# A nanobody against a Hymenobacter STAS/SEC14 domain-containing protein

The target was a STAS/SEC14 domain-containing protein from Hymenobacter.

Target sequence: MSLPFTKEITYTSSALCNVVCHPDGYLRLDWKNARATSAEVRETYQQVAAALKRYGLRKILSIHDHRQPIPLDVQKWMTDEWIPSTVLATGWAYCAVVESHQPLTRLAVKAIISVSSQQLTFHYSSAVEEGIAWLRSHN

Starting nanobody, numbered sequentially along the chain: EVQLVESGGGLVQAGGSLGLSCSASGLEEIIFMQGWYRQAPGKQREFVARIWFFGPERYADTVKGRFTISRDNAKNTVYLQMNSLKPEDTAVYYCSSWFDFEKQYWGQGTLVTVSS

This is the structural model for those sequences.
Amino acid sequence: MSLPFTKEITYTSSALCNVVCHPDGYLRLDWKNARATSAEVRETYQQVAAALKRYGLRKILSIHDHRQPIPLDVQKWMTDEWIPSTVLATGWAYCAVVESHQPLTRLAVKAIISVSSQQLTFHYSSAVEEGIAWLRSHN
Amino acid sequence: EVQLVESGGGLVQAGGSLGLSCSASGLEEIIFMQGWYRQAPGKQREFVARIWFFGPERYADTVKGRFTISRDNAKNTVYLQMNSLKPEDTAVYYCSSWFDFEKQYWGQGTLVTVSS
């Protein structure tokens, strides 16, 4: 089915992340090099879930290349609550993750993927273009 | 070369306790995940416990409440504290370390025998 837009739509934008609906049928998360409280990070993920539901999207491209480390309580919240509930509430099935230049962010993200791999199909990518190509192969 | 060396295995009476450790050497990368597995004679290797760099911990149902996994990231060492041991816990225990989703190393194993 066609999407209701032919250009990118910025769903929300903050100092922490841009959440962008892409006309190719994925949600792009442009994580910025910013420190954030756990509450700010959780709010961003709630906006991601809302965007997936609003536009019926099944795919996320999450770009962590400059992203600061994820707070430990957010990591636990994502694996214990946010990912399971979001998968149940939406059609989310595919997540391409572009690796961070920050070693601690890479460790956190790899852990989230590893813990959550039975709920979603993940691709851990070294480059944005690779992640996009992978998402396209999973229509 | 990456080497994982288990220690702490031995003979212990049922109801007793035993602590295992696994030291990693030759590392060029950070270990994002470590685990313990065990294999009893004539059985397939089974998962026991797993721990990620920042946590969390996960346990097989058969050991929950009795076993505790922990890691010392500065020493690249993972531990398995085994309490309330049963004869069915008798096995060769293997540690494992992951540097990536498919880049995994195994130790040689350490024998734990639990006598009644």

Every structure and binding outcome here was predicted, and nothing was measured.

## CDR3 and the CDR2 loop

The first variant combined D100E and F101N in CDR3 and was predicted to weaken binding relative to the starting design. D100 had only grazed the target's K110, whereas F101 had rested against K110, I113, S114 and Y124. The variant could not be placed reliably. A small polar asparagine would cover that patch poorly, though the longer glutamate may also have contributed.

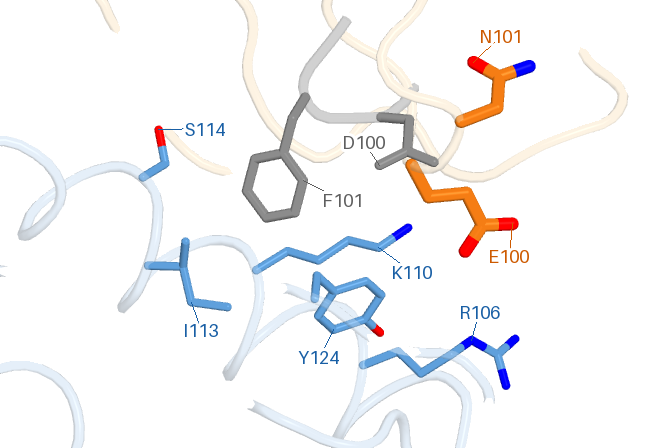
D100E and F101N, laid onto the earlier pose near target K110, I113, S114 and Y124, with old side chains gray, new ones orange and target residues blue. Throughout, dashed lines are the polar contacts of just the one model drawn; only those that persist from model to model count as bonds in the text.

R58Q, in CDR2, also left the nanobody less likely to bind, by the model. The arginine had formed a salt bridge with the target's D80, which neutral glutamine cannot reproduce. With no dependable pose for the variant, the lost charge pair was the likeliest explanation.

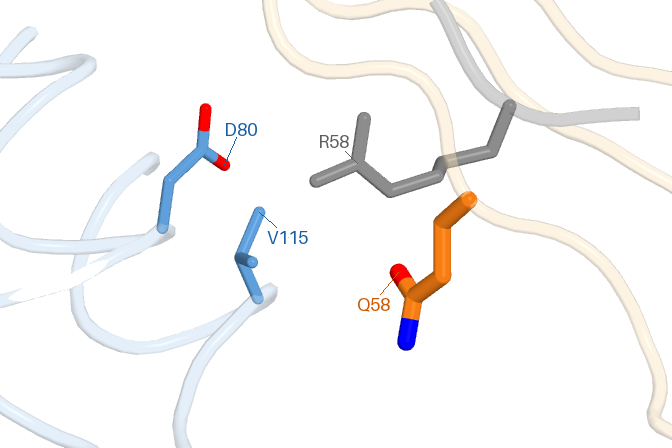
R58Q beside target D80 and V115.

Next door, E57T was predicted to weaken binding. E57 had made no consistent contact with the target, yet the threonine variant's placement was uncertain. The contacts did not explain this result.

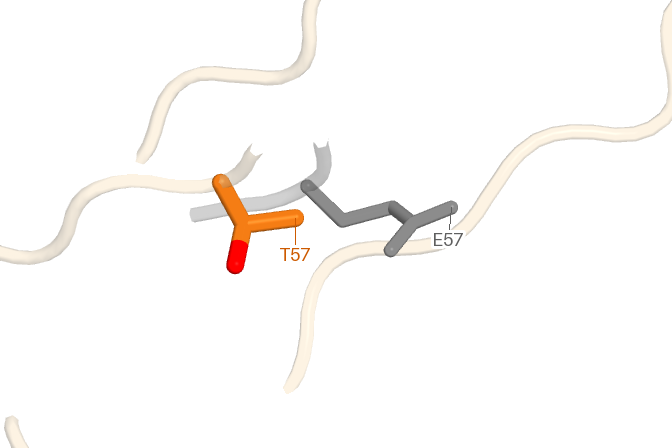
E57T, with no target residue close enough to draw.

With F53M, binding was again predicted to be weaker. The CDR2 phenylalanine had lain against the target's L107, and the variant settled into no convincing pose. Methionine is hydrophobic too, so the site may prefer a flat, rigid ring to a flexible chain. The starting design remained the running best.

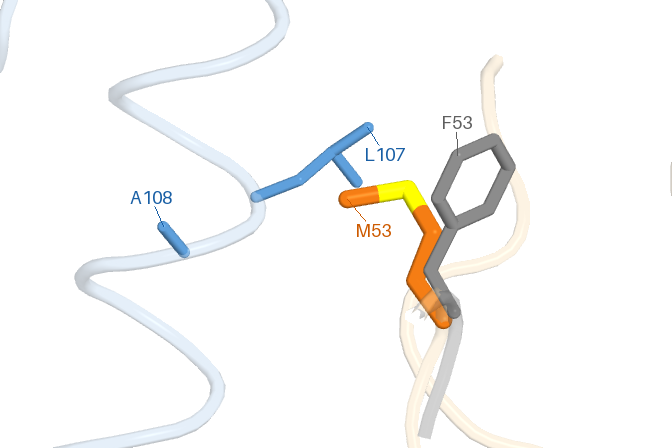
F53M, laid onto the earlier pose near target L107 and A108.

## CDR1 position 30 and CDR2 positions 55 to 58

I30L and P56L, made together, were predicted to strengthen binding greatly. In CDR1, L30 met the target's L107 just as isoleucine had. In CDR2, P56 had touched the target's V115, and leucine kept that contact while reaching K76, whose long side chain offers nonpolar surface.

The surrounding residues shifted too. The nanobody's F32 picked up the target's L107, F53 picked up L104, F54 traded L72 for A108, and F101 let go of S114. Leucine's longer reach at 56 was a plausible cause of the gain, but neither substitution was tested alone. Both were carried forward in the new running best.

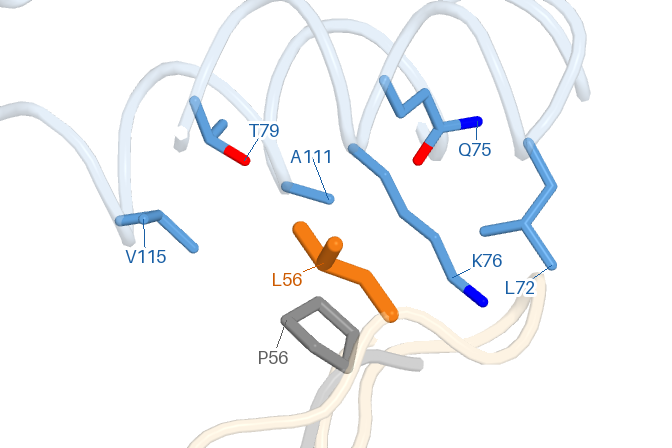
P56L among target L72, Q75, K76, T79, A111 and V115.

By the model, adding G55K and R58Y made the nanobody far less likely to bind. In the running best, G55 just brushed the target's L72, while R58 hydrogen-bonded to T79 and paired with D80. The variant had no trustworthy pose. Tyrosine, like glutamine earlier, removed the positive charge, although replacing a flexible glycine could also have strained the loop.

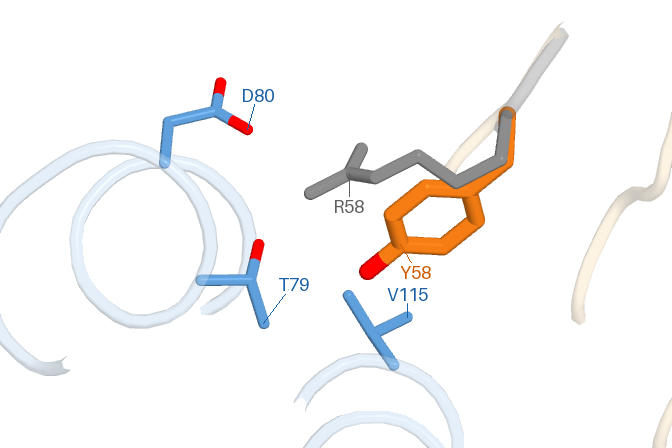
R58Y, laid onto the earlier pose near target T79, D80 and V115.

## Hydrophobic contacts across the three loops

F101I was predicted to weaken binding. Where the phenylalanine had spanned the target's K110, I113 and Y124, isoleucine held no lasting contact. Hydrophobicity alone was apparently insufficient, and the shorter, branched side chain probably lacked the reach.

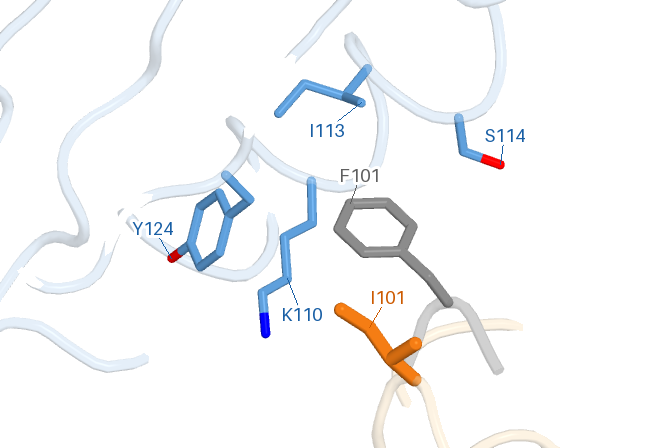
F101I near target K110, I113, S114 and Y124.

The pair L56F and F101Y brought a large predicted weakening of binding. L56 had fitted against the target's K76 and V115, and F101 against K110, I113 and Y124, but the variant's position on the target was unresolved. Either the bulkier ring at 56 or the added hydroxyl at 101 could have been responsible.

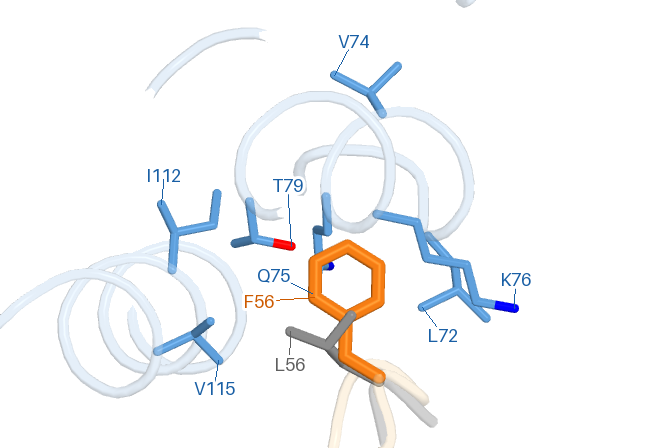
L56F, laid onto the earlier pose near target L72, Q75, K76, T79 and V115.

A variant carrying L30F and G55M was much less likely to bind, by the model. L30 had leaned on the target's L107 and G55 had skimmed L72, and no reliable complex emerged once both were enlarged. Crowding or an altered CDR2 backbone was possible, but the two substitutions could not be separated.

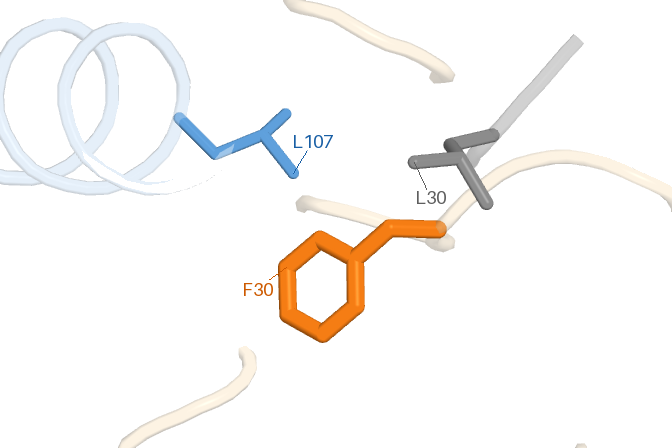
L30F beside target L107.

On its own, L56Y was predicted to weaken binding sharply. Leucine's fit against the target's K76 and V115 gave way to an uncertain pose. Together with the variant containing L56F, this suggested that the space between these helical residues accommodated leucine more readily than an aromatic ring.

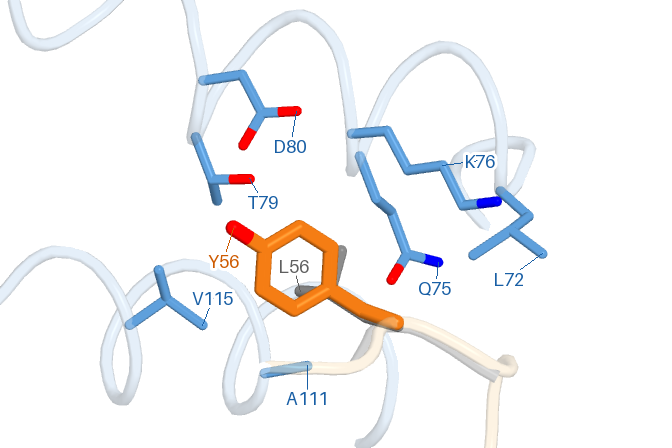
L56Y, laid onto the earlier pose near target L72, Q75, K76, T79 and V115.

F101L lowered the modelled likelihood of binding. Leucine retained the contact with the target's K110 but lost those with I113 and Y124. As with isoleucine, an aliphatic side chain seemed unable to span the patch that the ring had covered.

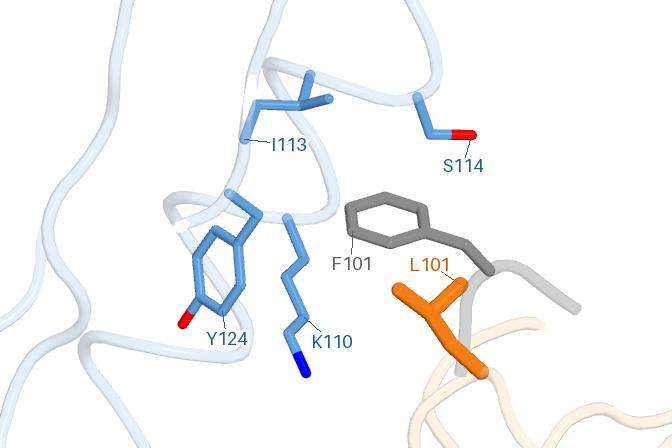
F101L near target K110, I113, S114 and Y124.

## Around the aromatic residues at 32 and 54

For F54L, the prediction was much weaker binding. This CDR2 ring had sat against the target's L104 and A108, and the leucine variant could not be positioned with any certainty. Leucine kept the nonpolar character, so the loss probably reflected its smaller size and different shape.

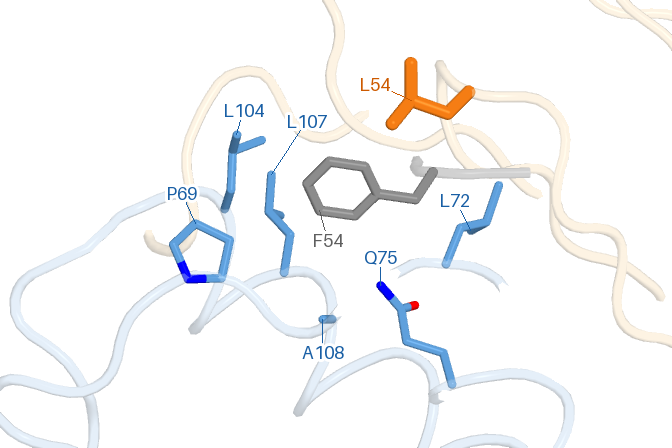
F54L among target P69, L72, Q75, L104, L107 and A108.

F32I, in CDR1, made binding far less likely, by the model. F32 had covered the target's L107, K110 and A111, and the variant yielded no dependable pose. A broad ring can lie across neighboring turns of a helix, which a compact isoleucine presumably could not do.

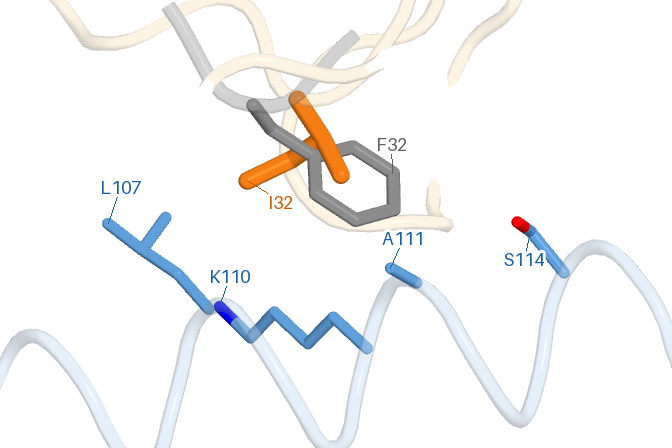
F32I near target L107, K110, A111 and S114.

Combining F54H with L56I was predicted to weaken binding severely. Residue 54 left the target's L104 and A108 for Q75 and A111. Residue 56 gave up its close fit with K76 and V115 and only skirted K76, T79 and D80. The nanobody's F32 gained the target's S114, but R58 lost both its hydrogen bond to T79 and its salt bridge with D80. CDR2 appeared to have shifted, whether through the more polar histidine, the branched isoleucine or both.

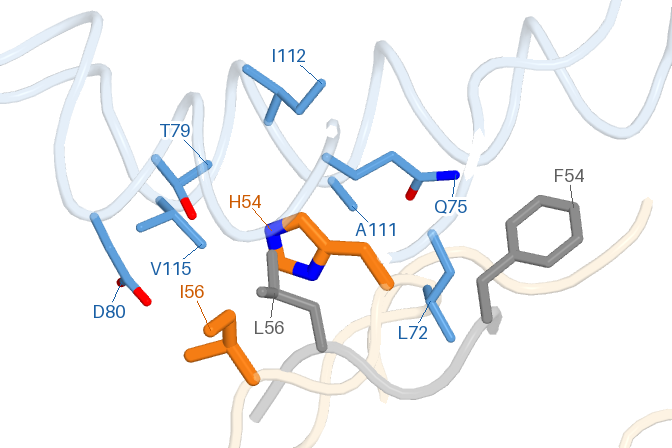
F54H and L56I near target L72, Q75, T79, D80, A111 and V115.

With F54V, too, the nanobody was far less likely to bind, by the model. Valine touched the target's L107 instead of L104 and A108. Elsewhere, the nanobody's F53 lost the target's L104, F101 lost Y124, and a salt bridge between D100 and the target's K110 disappeared. Given the leucine and histidine variants, a large nonpolar ring at 54 seemed to help seat the whole interface, CDR3 included.

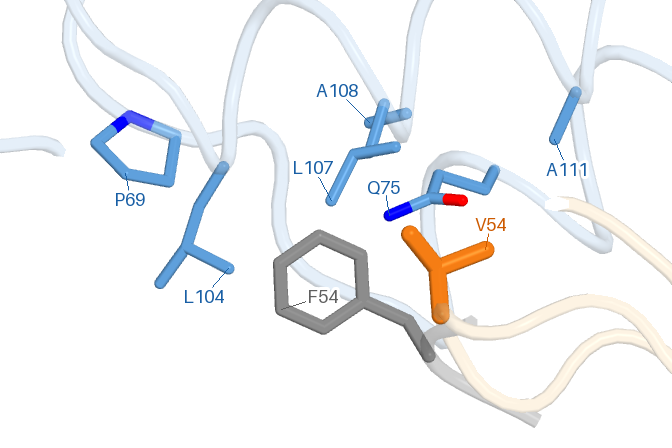
F54V among target P69, Q75, L104, L107, A108 and A111.

## Loop residues along the target's L104 to S114 stretch

M33E with G55R was predicted to weaken binding substantially. In CDR1, M33 had lightly touched the target's S114, and glutamate hydrogen-bonded to it. R55 made only glancing contact with L72, as glycine had, while the nanobody's D100 lost its salt bridge with the target's K110. The new hydrogen bond may not have repaid that loss or the cost of shielding a charge from water, though neither substitution was isolated.

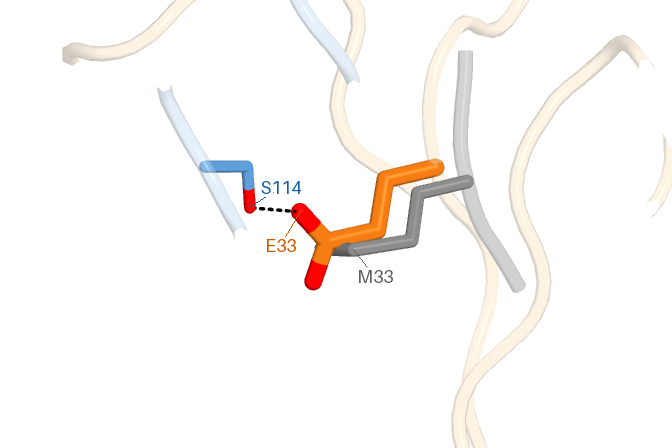
M33E beside target S114.

F101P produced a steep drop in the predicted likelihood of binding. The ring that had met the target's K110, I113 and Y124 was gone, and the pose became unreliable. Proline probably combined the poor coverage of the other small replacements with a constraint on the CDR3 backbone.

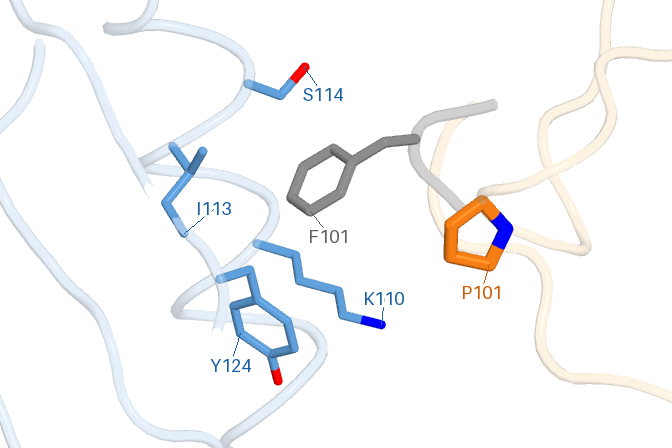
F101P, laid onto the earlier pose near target K110, I113, S114 and Y124.

F53Y was predicted to strengthen binding. Tyrosine lay against the target's L104 and L107 just as phenylalanine had, preserving the ring that methionine had lacked. The contacts did not reveal what the hydroxyl added. This substitution was carried forward.

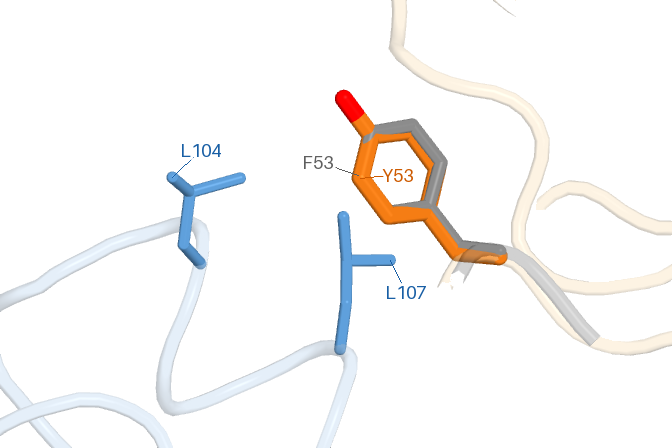
F53Y beside target L104 and L107.

## What this target wants from a binder

The best design overall carried I30L, F53Y and P56L. By the model, it was far more likely to bind than the starting nanobody, and its interface was predicted with confidence.

Final sequence: EVQLVESGGGLVQAGGSLGLSCSASGLEELIFMQGWYRQAPGKQREFVARIWYFGLERYADTVKGRFTISRDNAKNTVYLQMNSLKPEDTAVYYCSSWFDFEKQYWGQGTLVTVSS

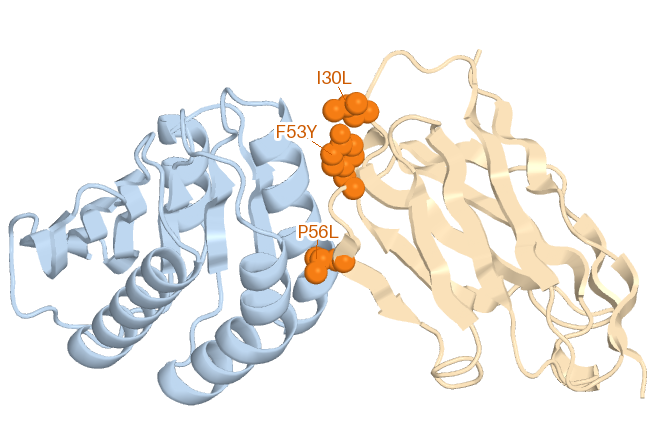
The whole final complex, with the target pale blue, the nanobody pale orange and side chains that differ from the start as orange spheres.

The predictions favored aromatic side chains spread over a largely helical target surface. The nanobody's F32 covered the target's L107 and K110, Y53 covered L104 and L107, F54 covered L104 and A108, and F101 covered K110, I113 and Y124. W52, which was never varied, lay against the target's A111, S114 and V115 and hydrogen-bonded to S114.

Leucine was favored at nanobody positions 30 and 56, with the evidence coming from the pair. In the final complex, L30 met the target's L107, and L56 nestled among L72, Q75, K76 and A111. Complementary charges completed the interface, pairing the nanobody's R58 with the target's D80 and its D100 with the target's K110.

The predictions argued against aliphatic replacements for the rings at 32, 53, 54 and 101, against an aromatic ring at 56, and against removing the positive charge at 58. They also favored keeping E57, for reasons the contacts left open. G55 looked safest left alone, although it was only ever replaced alongside another substitution.